# Antibody substitutions against acyl carrier protein 2

Target, acyl carrier protein 2 from Gammaproteobacteria: MDDIETRVRKLVAARFGVEECDIRLDSDFRNDFGAESLEVVELVMALEAEFGVEIADDDAERIETVRQAIDYLEEAVPT

Starting antibody Fv: VH: QVQLQQSGAELVKPGASVKLSCKASGYGSFTYNMYWVKQRPGQGLEWIGEIDPKNGKTNFNEKFKSKATLTVDKSSSTAYMQLSSLTSEDSAVYYCTRGRIMGYWGQGTLVTVSA VL: DIQMTQSPASLSVSVGETVTITCRASENIGRYLAWYQQKQGKSPQLLVYAVHLLADGVPSRFSGSGSGTQYSLKINSLQSEDFGSYYCQHFSYGSTTFGGGTKLEIK

The two are predicted to dock like this:
């Protein structure tokens, strides 16, 4: 099973139509991929489904970059 | 900016078929599922189905499964809906919209089925 | 399939009043709920998503709330441009359904 970073990169690549290798950890969903606010919310919901977690609204608001998504999931998902 | 441009109004006879188009433009516009929605005059919104433009996979409201056929042309970023065996119950405005959270809507295509 | 029961079907109100529209889902849909506004002769427009998040450009007099199976859209201090039809939508787990709609008319 791929690690959290690899799985997040796959989801981001699929949703924004980019190659996994073109995604940086500091990539910002709005500024670098042109996401609108609703598209970021759709991504967060896809992450919840992929990892079997619930992401509270306050935490979801803080997820603006690929790194932030990975960091959140590394804390939230049991090892 | 995501924009969805739909094909023009259709006047058709009962029993015929019609193929409606929805052309997407803008960043990321053809990577999300395309949804189709029906609205009869003075009535509410009904989900018809959706298509994944990446692989052509569809999912339908059971009510429309035998009525509608969804396809995509990736090279032109265009989604299509064919409605078959038309009756007066199919007279409606048909919208395309992009994403599960439907933030981007086409202008609608009026289909009128008249003998 | 998840059924969405929206009420009221129509409402006649005056500018400046506060309006609440409700939507009940036949099963728990969590935060997979959106609200749409449709003005006469226009395409629907996203108003609220994920229960309470306002779409860009939507005035703060609109607010959404709810959880589980019960959801509401509230319009404080109704303006003349707010008249039209409103629809709830669930979008959970492989399907989507709209509520029956609420027509908001000027008294």
């Amino acid at each position: 099973m791929d690690d959290i970073e690899t799985r997040v990169r796959k989801l981001v690549a699929a949703r924004f139509g980019v190659e996994e290798c073109d995604i940086r950890l500091d990539s910002d969903f709005r500024n670098d991929f042109g996401a609108e606010s609703l598209e970021v919310v759709e991504l967060v919901m896809a992450l919840e489904a992929e990892f079997g977690v619930e992401i509270a609204d306050d935490d979801a608001e803080r997820i603006e970059t690929v790194r932030q998504a990975i960091d959140y999931l590394e804390e939230a998902v049991p090892t | 900016q995501v924009q969805l441009q739909q094909s023009g109004a259709e006047l058709v006879k009962p029993g015929a078929s019609v193929k409606l188009s929805c052309k997407a433009s803008g960043y990321g516009s053809f990577t999300y599922n395309m949804y189709w929605v029906k609205q009869r005059p003075g009535q509410g919104l009904e989900w018809i189905g959706e298509i994944d433009p990446k692989n052509g996979k569809t999912n339908f409201n059971e009510k429309f499964k035998s009525k509608a056929t969804l396809t995509v042309d990736k090279s032109s970023s265009t989604a299509y809906m064919q409605l078959s065996s038309l009756t007066s119950e199919d007279s409606a405005v048909y919208y395309c919209t992009r994403g599960r959270i439907m933030g981007y809507w086409g202008q609608g295509t009026l289909v009128t089925v008249s003998a | 399939d998840i059924q969405m029961t929206q009420s009221p079907a129509s409402l006649s109100v005056s500018v400046g009043e506060t309006v609440t529209i409700t939507c009940r889902a036949s099963e728990n849909i969590g935060r997979y709920l959106a609200w749409y506004q449709q003005k006469q002769g226009k395409s629907p427009q996203l108003l609220v998503y994920a229960v309470h998040l306002l779409a860009d450009g939507v005035p703060s007099r609109f607010s959404g709330s709810g959880s589980g199976t019960q959801y509401s859209l509230k319009i404080n201090s109704l303006q003349s441009e707010d008249f039209g039809s409103y629809y709830c939508q669930h979008f959970s787990y492989g399907s989507t359904t709209f509520g029956g709609g609420t027509k908001l008319e000027i008294k």

The site centred on a helical stretch of the target, where hydrophobic L38, V41 and M45 lay among acidic E39, E42 and E48, with R15 and D57 on the flanks. In the starting model, the heavy chain reached R15, E39 and E42, while the light chain covered V41 and M45 and extended to E48 and D57. Both met L38.

Antibody residues carry H: or L: for the heavy or light chain, and target residues have no prefix. Numbering is sequential along each chain. All structures and binding effects were computed, not measured. Each candidate was built on, and compared with, the best design so far, called the baseline.

## 1. H:I101L/H:G103A

With H:I101L/H:G103A in CDR-H3, the modelled interface deteriorated. H:I101 had rested against E42 and hydrogen-bonded to it through its backbone, while H:G103 had only grazed L38. The candidate could not be placed reliably on the target, so its contacts offered no explanation. The starting design remained the baseline.

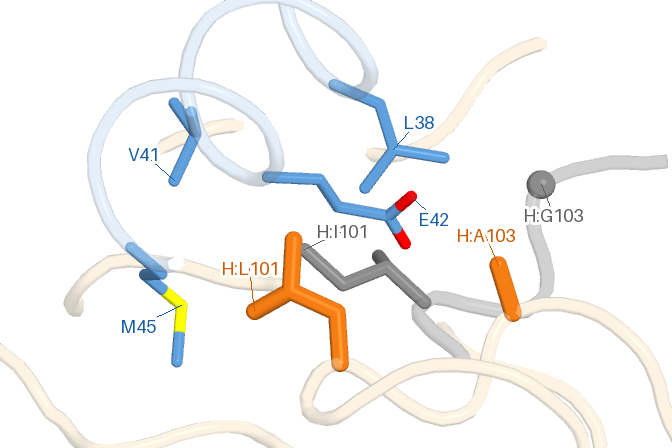
H:I101L/H:G103A near L38, V41, E42 and M45, with old side chains in gray, new ones in orange and target residues in blue. Each close-up shows one of several predicted models, with close polar atoms joined by dashes; the text goes by what most predictions agree on, which may be fewer bonds.

## 2. H:T31Y/L:H52V

The pair H:T31Y/L:H52V was predicted to destabilize the complex. In CDR-H1, threonine had hydrogen-bonded to the R15 backbone, whereas tyrosine lay against G17. In CDR-L2, histidine had contacted and hydrogen-bonded to D57, which valine hardly reached. Either lost bond could account for the result, and neither substitution was kept.

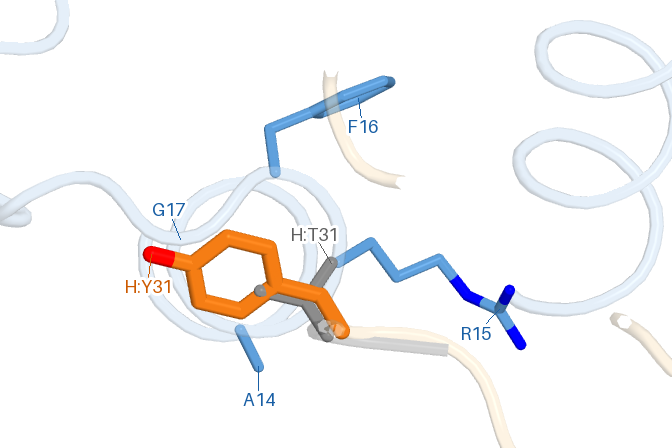
H:T31Y beside target residues A14, R15, F16 and G17.

## 3. H:I101T

Computed binding went down with H:I101T. Threonine is branched like isoleucine, but smaller and polar, which may suit the hydrophobic surroundings of E42 less well. No dependable pose emerged, so the fate of the old E42 contacts was unknown. The baseline stood.

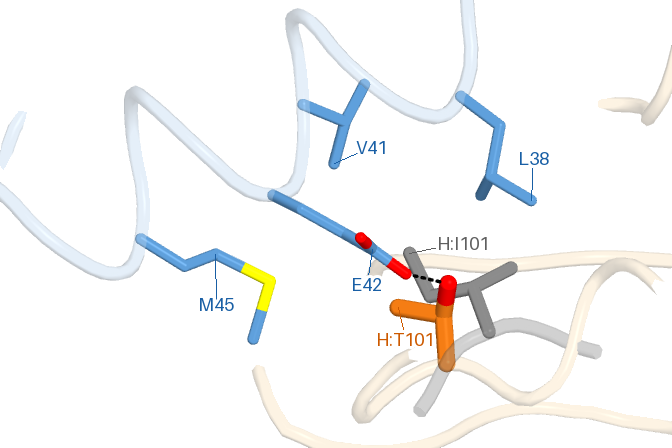
H:I101T with L38, V41, E42 and M45 of the target.

## 4. H:Y32W/H:K54G

H:Y32W/H:K54G was predicted to stabilize the complex. The CDR-H1 tyrosine had touched R15 and E42. Tryptophan kept those contacts, extended to F16, E39 and L43, and hydrogen-bonded to the R15 backbone. In CDR-H2, glycine gave up the lysine's marginal contact with A14.

Nearby, the H:T31 backbone gained a hydrogen bond to R15 and H:D52 formed a salt bridge with it, although H:Y27 lost its bond to the F33 backbone and its contact with G34. The larger ring plausibly filled the space between R15 and the acidic helix, but removing a lysine near positive R15 may also have helped. Both substitutions entered the baseline.

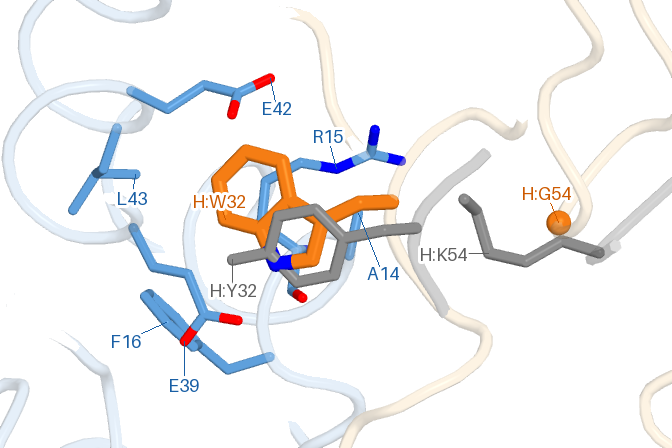
H:Y32W/H:K54G with A14, R15, F16, E39, E42 and L43.

## 5. H:T31I

The H:T31I candidate was expected to be a weaker binder. Threonine had hydrogen-bonded with R15 through both side chain and backbone, while isoleucine merely lay against R15, F16 and G17. The H:D52 salt bridge also disappeared, as did the contacts of H:W32 with F16 and L43. Together with the earlier tyrosine, this suggested that a small hydroxyl-bearing residue helps organize the contacts around R15. Threonine was retained.

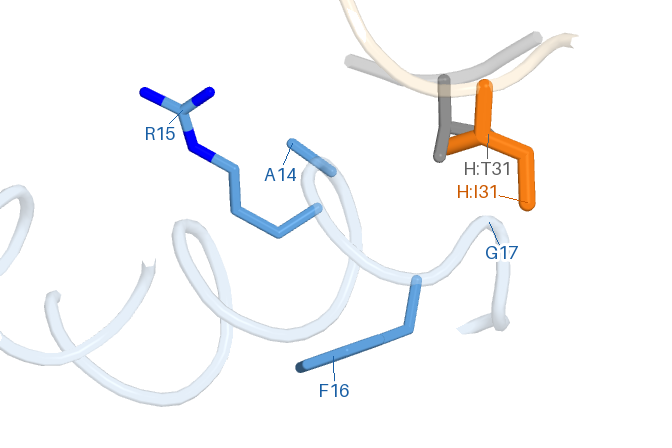
H:T31I next to A14, R15, F16 and G17.

## 6. L:Y32G/L:Y93M

L:Y32G/L:Y93M was predicted to be damaging. L:Y32 in CDR-L1 had covered M45 and hydrogen-bonded to E48, and glycine did neither. L:Y93 in CDR-L3 had touched M45 and A49 and bonded to the backbone of M45 and A46, while methionine kept only the A49 contact. Exposing M45 and losing polar bonds probably both mattered, though the two positions could not be separated. Both tyrosines stayed.

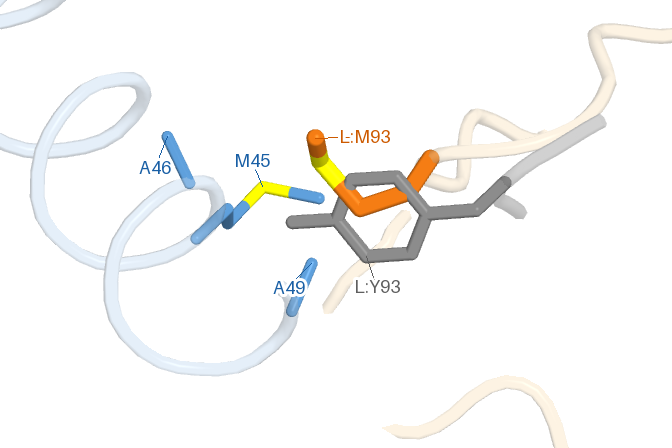
L:Y93M beside M45, A46 and A49.

## 7. H:G56D

H:G56D left computed binding about the same. Neither glycine nor aspartate at this CDR-H2 position made a lasting contact with the target, so the added charge apparently had nothing to act on. It was not adopted.

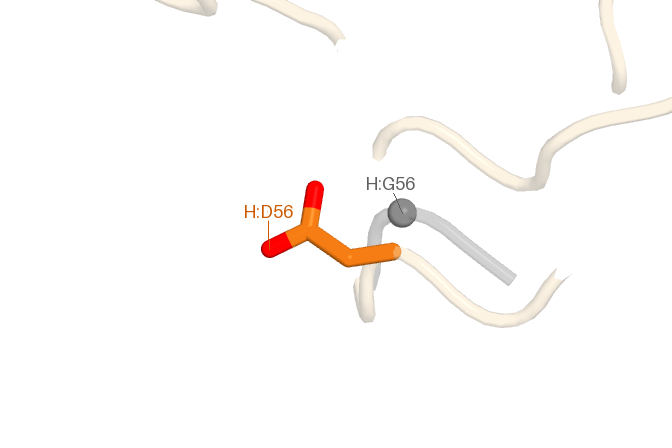
H:G56D, with no target residue close enough to be drawn.

## 8. H:W32T

The modelled interface deteriorated with H:W32T. Tryptophan had spanned R15, F16, E39, E42 and L43, whereas threonine only brushed R15. The tryptophan's hydrogen bond went too, along with the H:T31 backbone bond and the H:D52 salt bridge to R15. This single substitution supported the view that the large ring both fills space and steadies its neighbours. H:W32 remained.

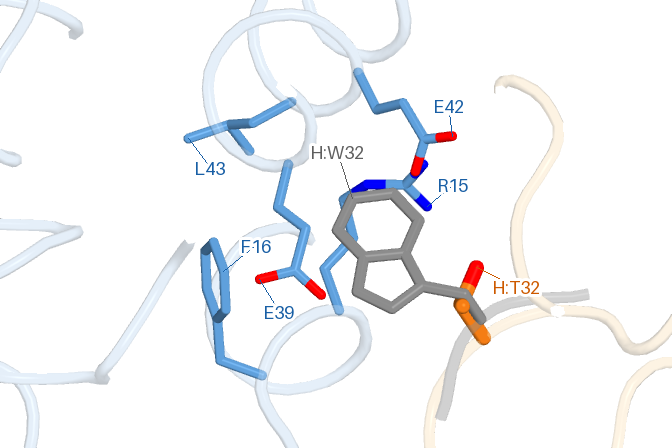
H:W32T with R15, F16, E39, E42 and L43.

## 9. H:G99R/L:L53R

Computed binding fell sharply with H:G99R/L:L53R. The original residues, in CDR-H3 and CDR-L2, had made only faint contact with E42 and V41 respectively. H:R99 lay against L38, E39 and E42 and formed a salt bridge with E39, while L:R53 touched V41 and paired with E61. H:Y104 gained contact with E36 and L:D56 no longer sat close to that like charge, but H:W32 lost L43.

These mostly favorable-looking contacts did not explain the drop. Crowding, or the cost of burying charge beside hydrophobic residues, may have outweighed the salt bridges. The pair was discarded.

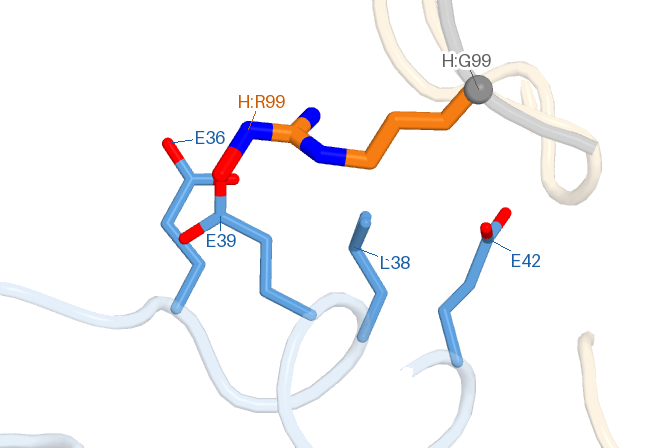
H:G99R among E36, L38, E39 and E42.

## 10. H:Y104R/L:Y93N

H:Y104R/L:Y93N was predicted to be tolerated, with no clear gain. In CDR-H3, arginine replaced the tyrosine's glancing contacts with E36, L38 and E39 by a salt bridge to E36, and the close approach of L:D56 to E36 disappeared. Asparagine lost all of L:Y93's contacts with M45, A46 and A49. A gain may have offset a loss, or both positions may have mattered little. The baseline was unchanged.

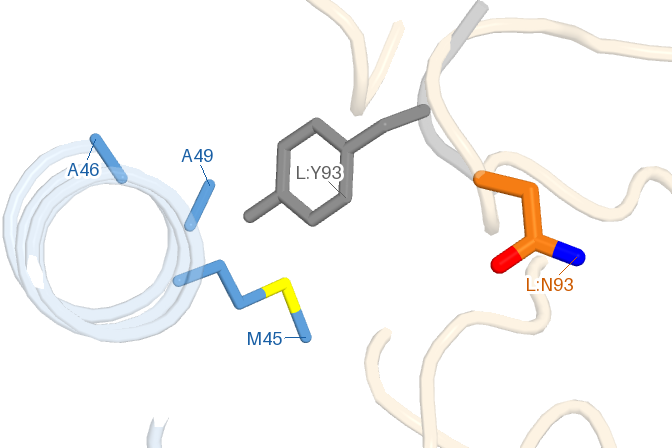
L:Y93N near M45, A46 and A49.

## 11. H:G103L/L:D56Y

The combination H:G103L/L:D56Y was predicted to destabilize the complex severely. H:G103 had just reached L38, and L:D56 in CDR-L2 had lain near E36. The candidate had no trustworthy pose from which to read new contacts. As with the earlier alanine, a side chain at H:103 may have crowded the loop, but neither replacement was tested alone. Both substitutions were dropped.

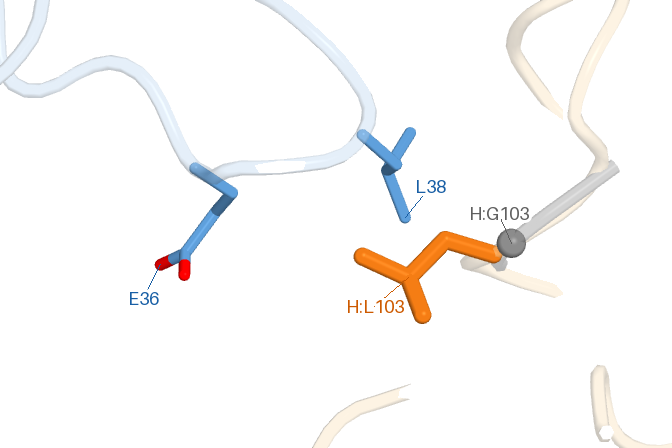
H:G103L near E36 and L38, with the variant laid onto the earlier design's pose.

## 12. L:F91M

L:F91M was predicted to be advantageous. Both phenylalanine and methionine at this CDR-L3 position rested against M45, so the contacts alone did not explain the gain. A flexible, unbranched side chain may fit against the target's methionine more comfortably than a rigid ring. L:M91 joined the baseline.

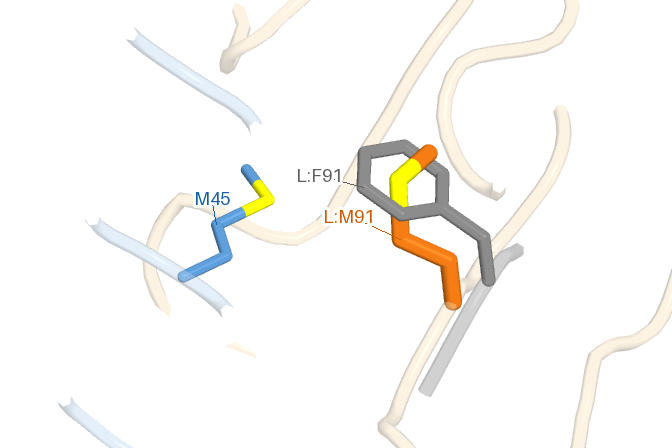
L:F91M against the target's M45.

## 13. H:I101T/L:M91W

With H:I101T/L:M91W, the candidate was expected to be a much weaker binder. H:I101 had contacted L38, V41, E42 and M45. Threonine kept L38, E42 and the backbone hydrogen bond, and added a side-chain bond to E42, but lost V41 and M45. L:W91 touched V41 as well as M45, while H:W32 lost E39. A bulky ring apparently could not stand in for the isoleucine on this hydrophobic patch. Neither substitution was carried forward.

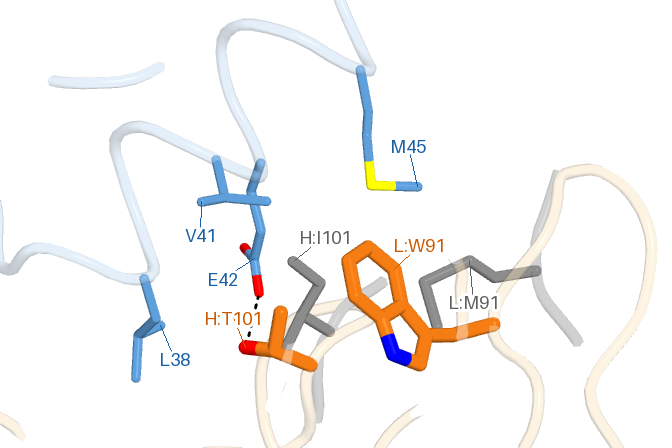
H:I101T/L:M91W with L38, V41, E42 and M45.

## 14. H:I101T

On the current baseline, H:I101T alone was predicted to be damaging. Threonine again traded V41 and M45 for a side-chain hydrogen bond to E42. L:L46 gained contact with L38, but H:W32 lost E39 and H:R100 lost its backbone bond to E42. Hydrophobic coverage seemed worth more here than the new polar bond. The drop was smaller than in the previous candidate, suggesting that L:M91W had added its own penalty. Isoleucine stayed.

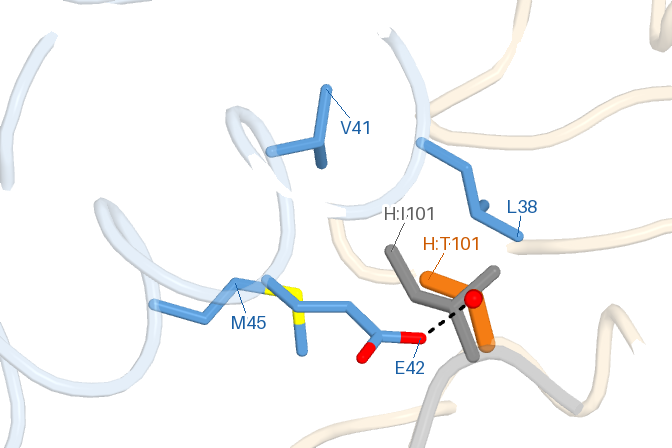
H:I101T facing L38, V41, E42 and M45.

## 15. L:D56S

Computed binding went down with L:D56S. Aspartate had sat near the similarly charged E36, and serine made no persistent target contact. Removing that repulsion might have been expected to help, so the contacts did not account for the outcome. The aspartate was kept.

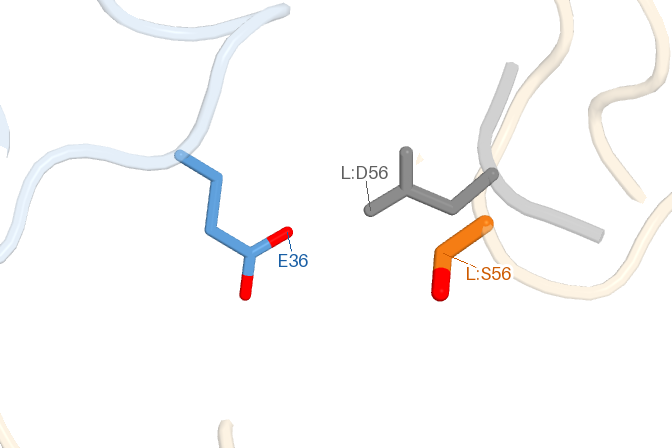
L:D56S near the target's E36.

## 16. L:Y32H

The modelled interface was essentially unchanged by L:Y32H. Like tyrosine, histidine lay against M45 and hydrogen-bonded to E48. A ring with a hydrogen-bond donor seemed sufficient for both roles, which glycine had been unable to fill. With no gain, the baseline kept tyrosine.

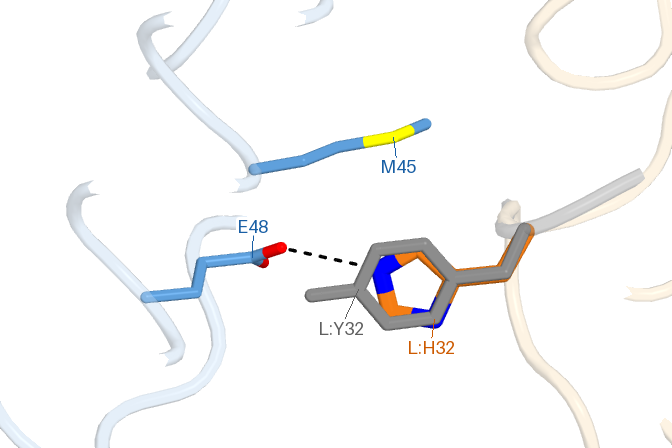
L:Y32H with M45 and E48.

## 17. H:R100A/H:I101T

H:R100A/H:I101T was predicted to be roughly neutral. Alanine preserved the arginine's backbone hydrogen bond to E42 but rested against M45 instead of E42. Threonine once more lost V41 and M45 and added a bond to E42. Elsewhere, H:N33 gained a hydrogen bond to R15, and L:Y93 lost A49.

Since H:I101T alone had been damaging in the models, H:R100A appeared to compensate, perhaps by restoring some coverage of M45 and keeping the backbone bond. The pair was not adopted.

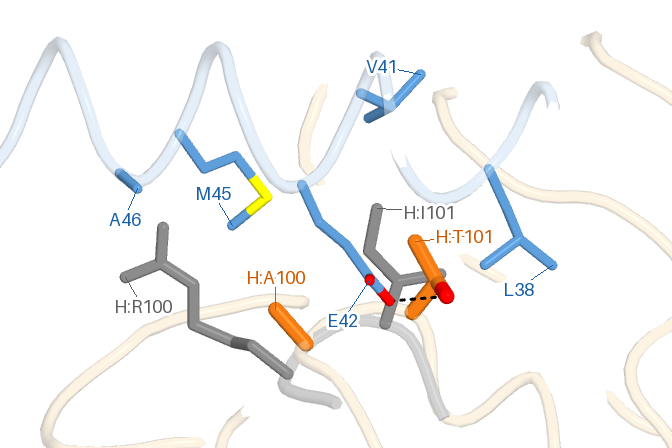
H:R100A/H:I101T with L38, V41, E42, M45 and A46.

## The resulting design

The best design was candidate 12, carrying H:Y32W/H:K54G/L:F91M: VH: QVQLQQSGAELVKPGASVKLSCKASGYGSFTWNMYWVKQRPGQGLEWIGEIDPGNGKTNFNEKFKSKATLTVDKSSSTAYMQLSSLTSEDSAVYYCTRGRIMGYWGQGTLVTVSA VL: DIQMTQSPASLSVSVGETVTITCRASENIGRYLAWYQQKQGKSPQLLVYAVHLLADGVPSRFSGSGSGTQYSLKINSLQSEDFGSYYCQHMSYGSTTFGGGTKLEIK

It was expected to be a much stronger binder than the starting antibody, although confidence in its modelled interface was only moderate.

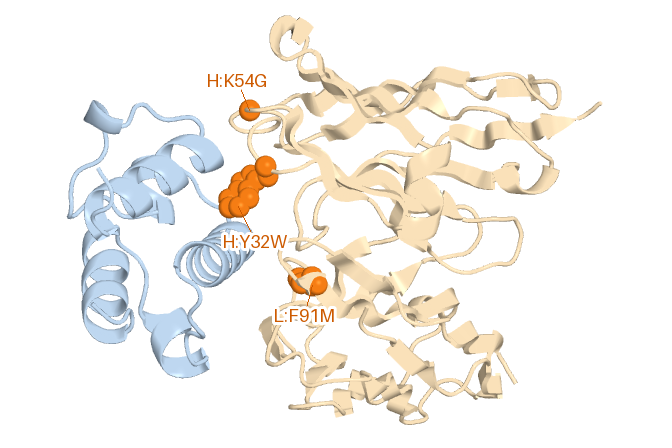
The whole final complex, with the target in pale blue, the antibody in pale orange and side chains that differ from the start as orange spheres.

## What the predictions favored for this target

Around R15, the predictions favored a large aromatic residue at H:32, with tryptophan reaching across F16, E39, E42 and L43. They also favored the small, hydrogen-bonding H:T31 beside it, while H:D52 supplied a salt bridge. Shrinking H:32 or making H:31 hydrophobic disrupted this network.

Over L38, V41 and M45, they favored well-fitted hydrophobic side chains: isoleucine at H:101 and methionine, rather than a large ring, at L:91. Framework residue L:Y49 added coverage of L38 and V41. Threonine at H:101 broke even only alongside H:R100A. At L:32, a ring able to cover M45 and bond to E48 was suitable, whether tyrosine or histidine.

The acidic residues were met by H:R98 at E39, L:R31 at E48 and D57, and the backbone of H:R100 and H:I101 at E42. Further arginines brought no net predicted gain in the pairs tried, despite new salt bridges. The models argued for caution in enlarging H:G99 or H:G103, though these were changed only in pairs, and against replacing L:D56 simply because it lay near a like charge.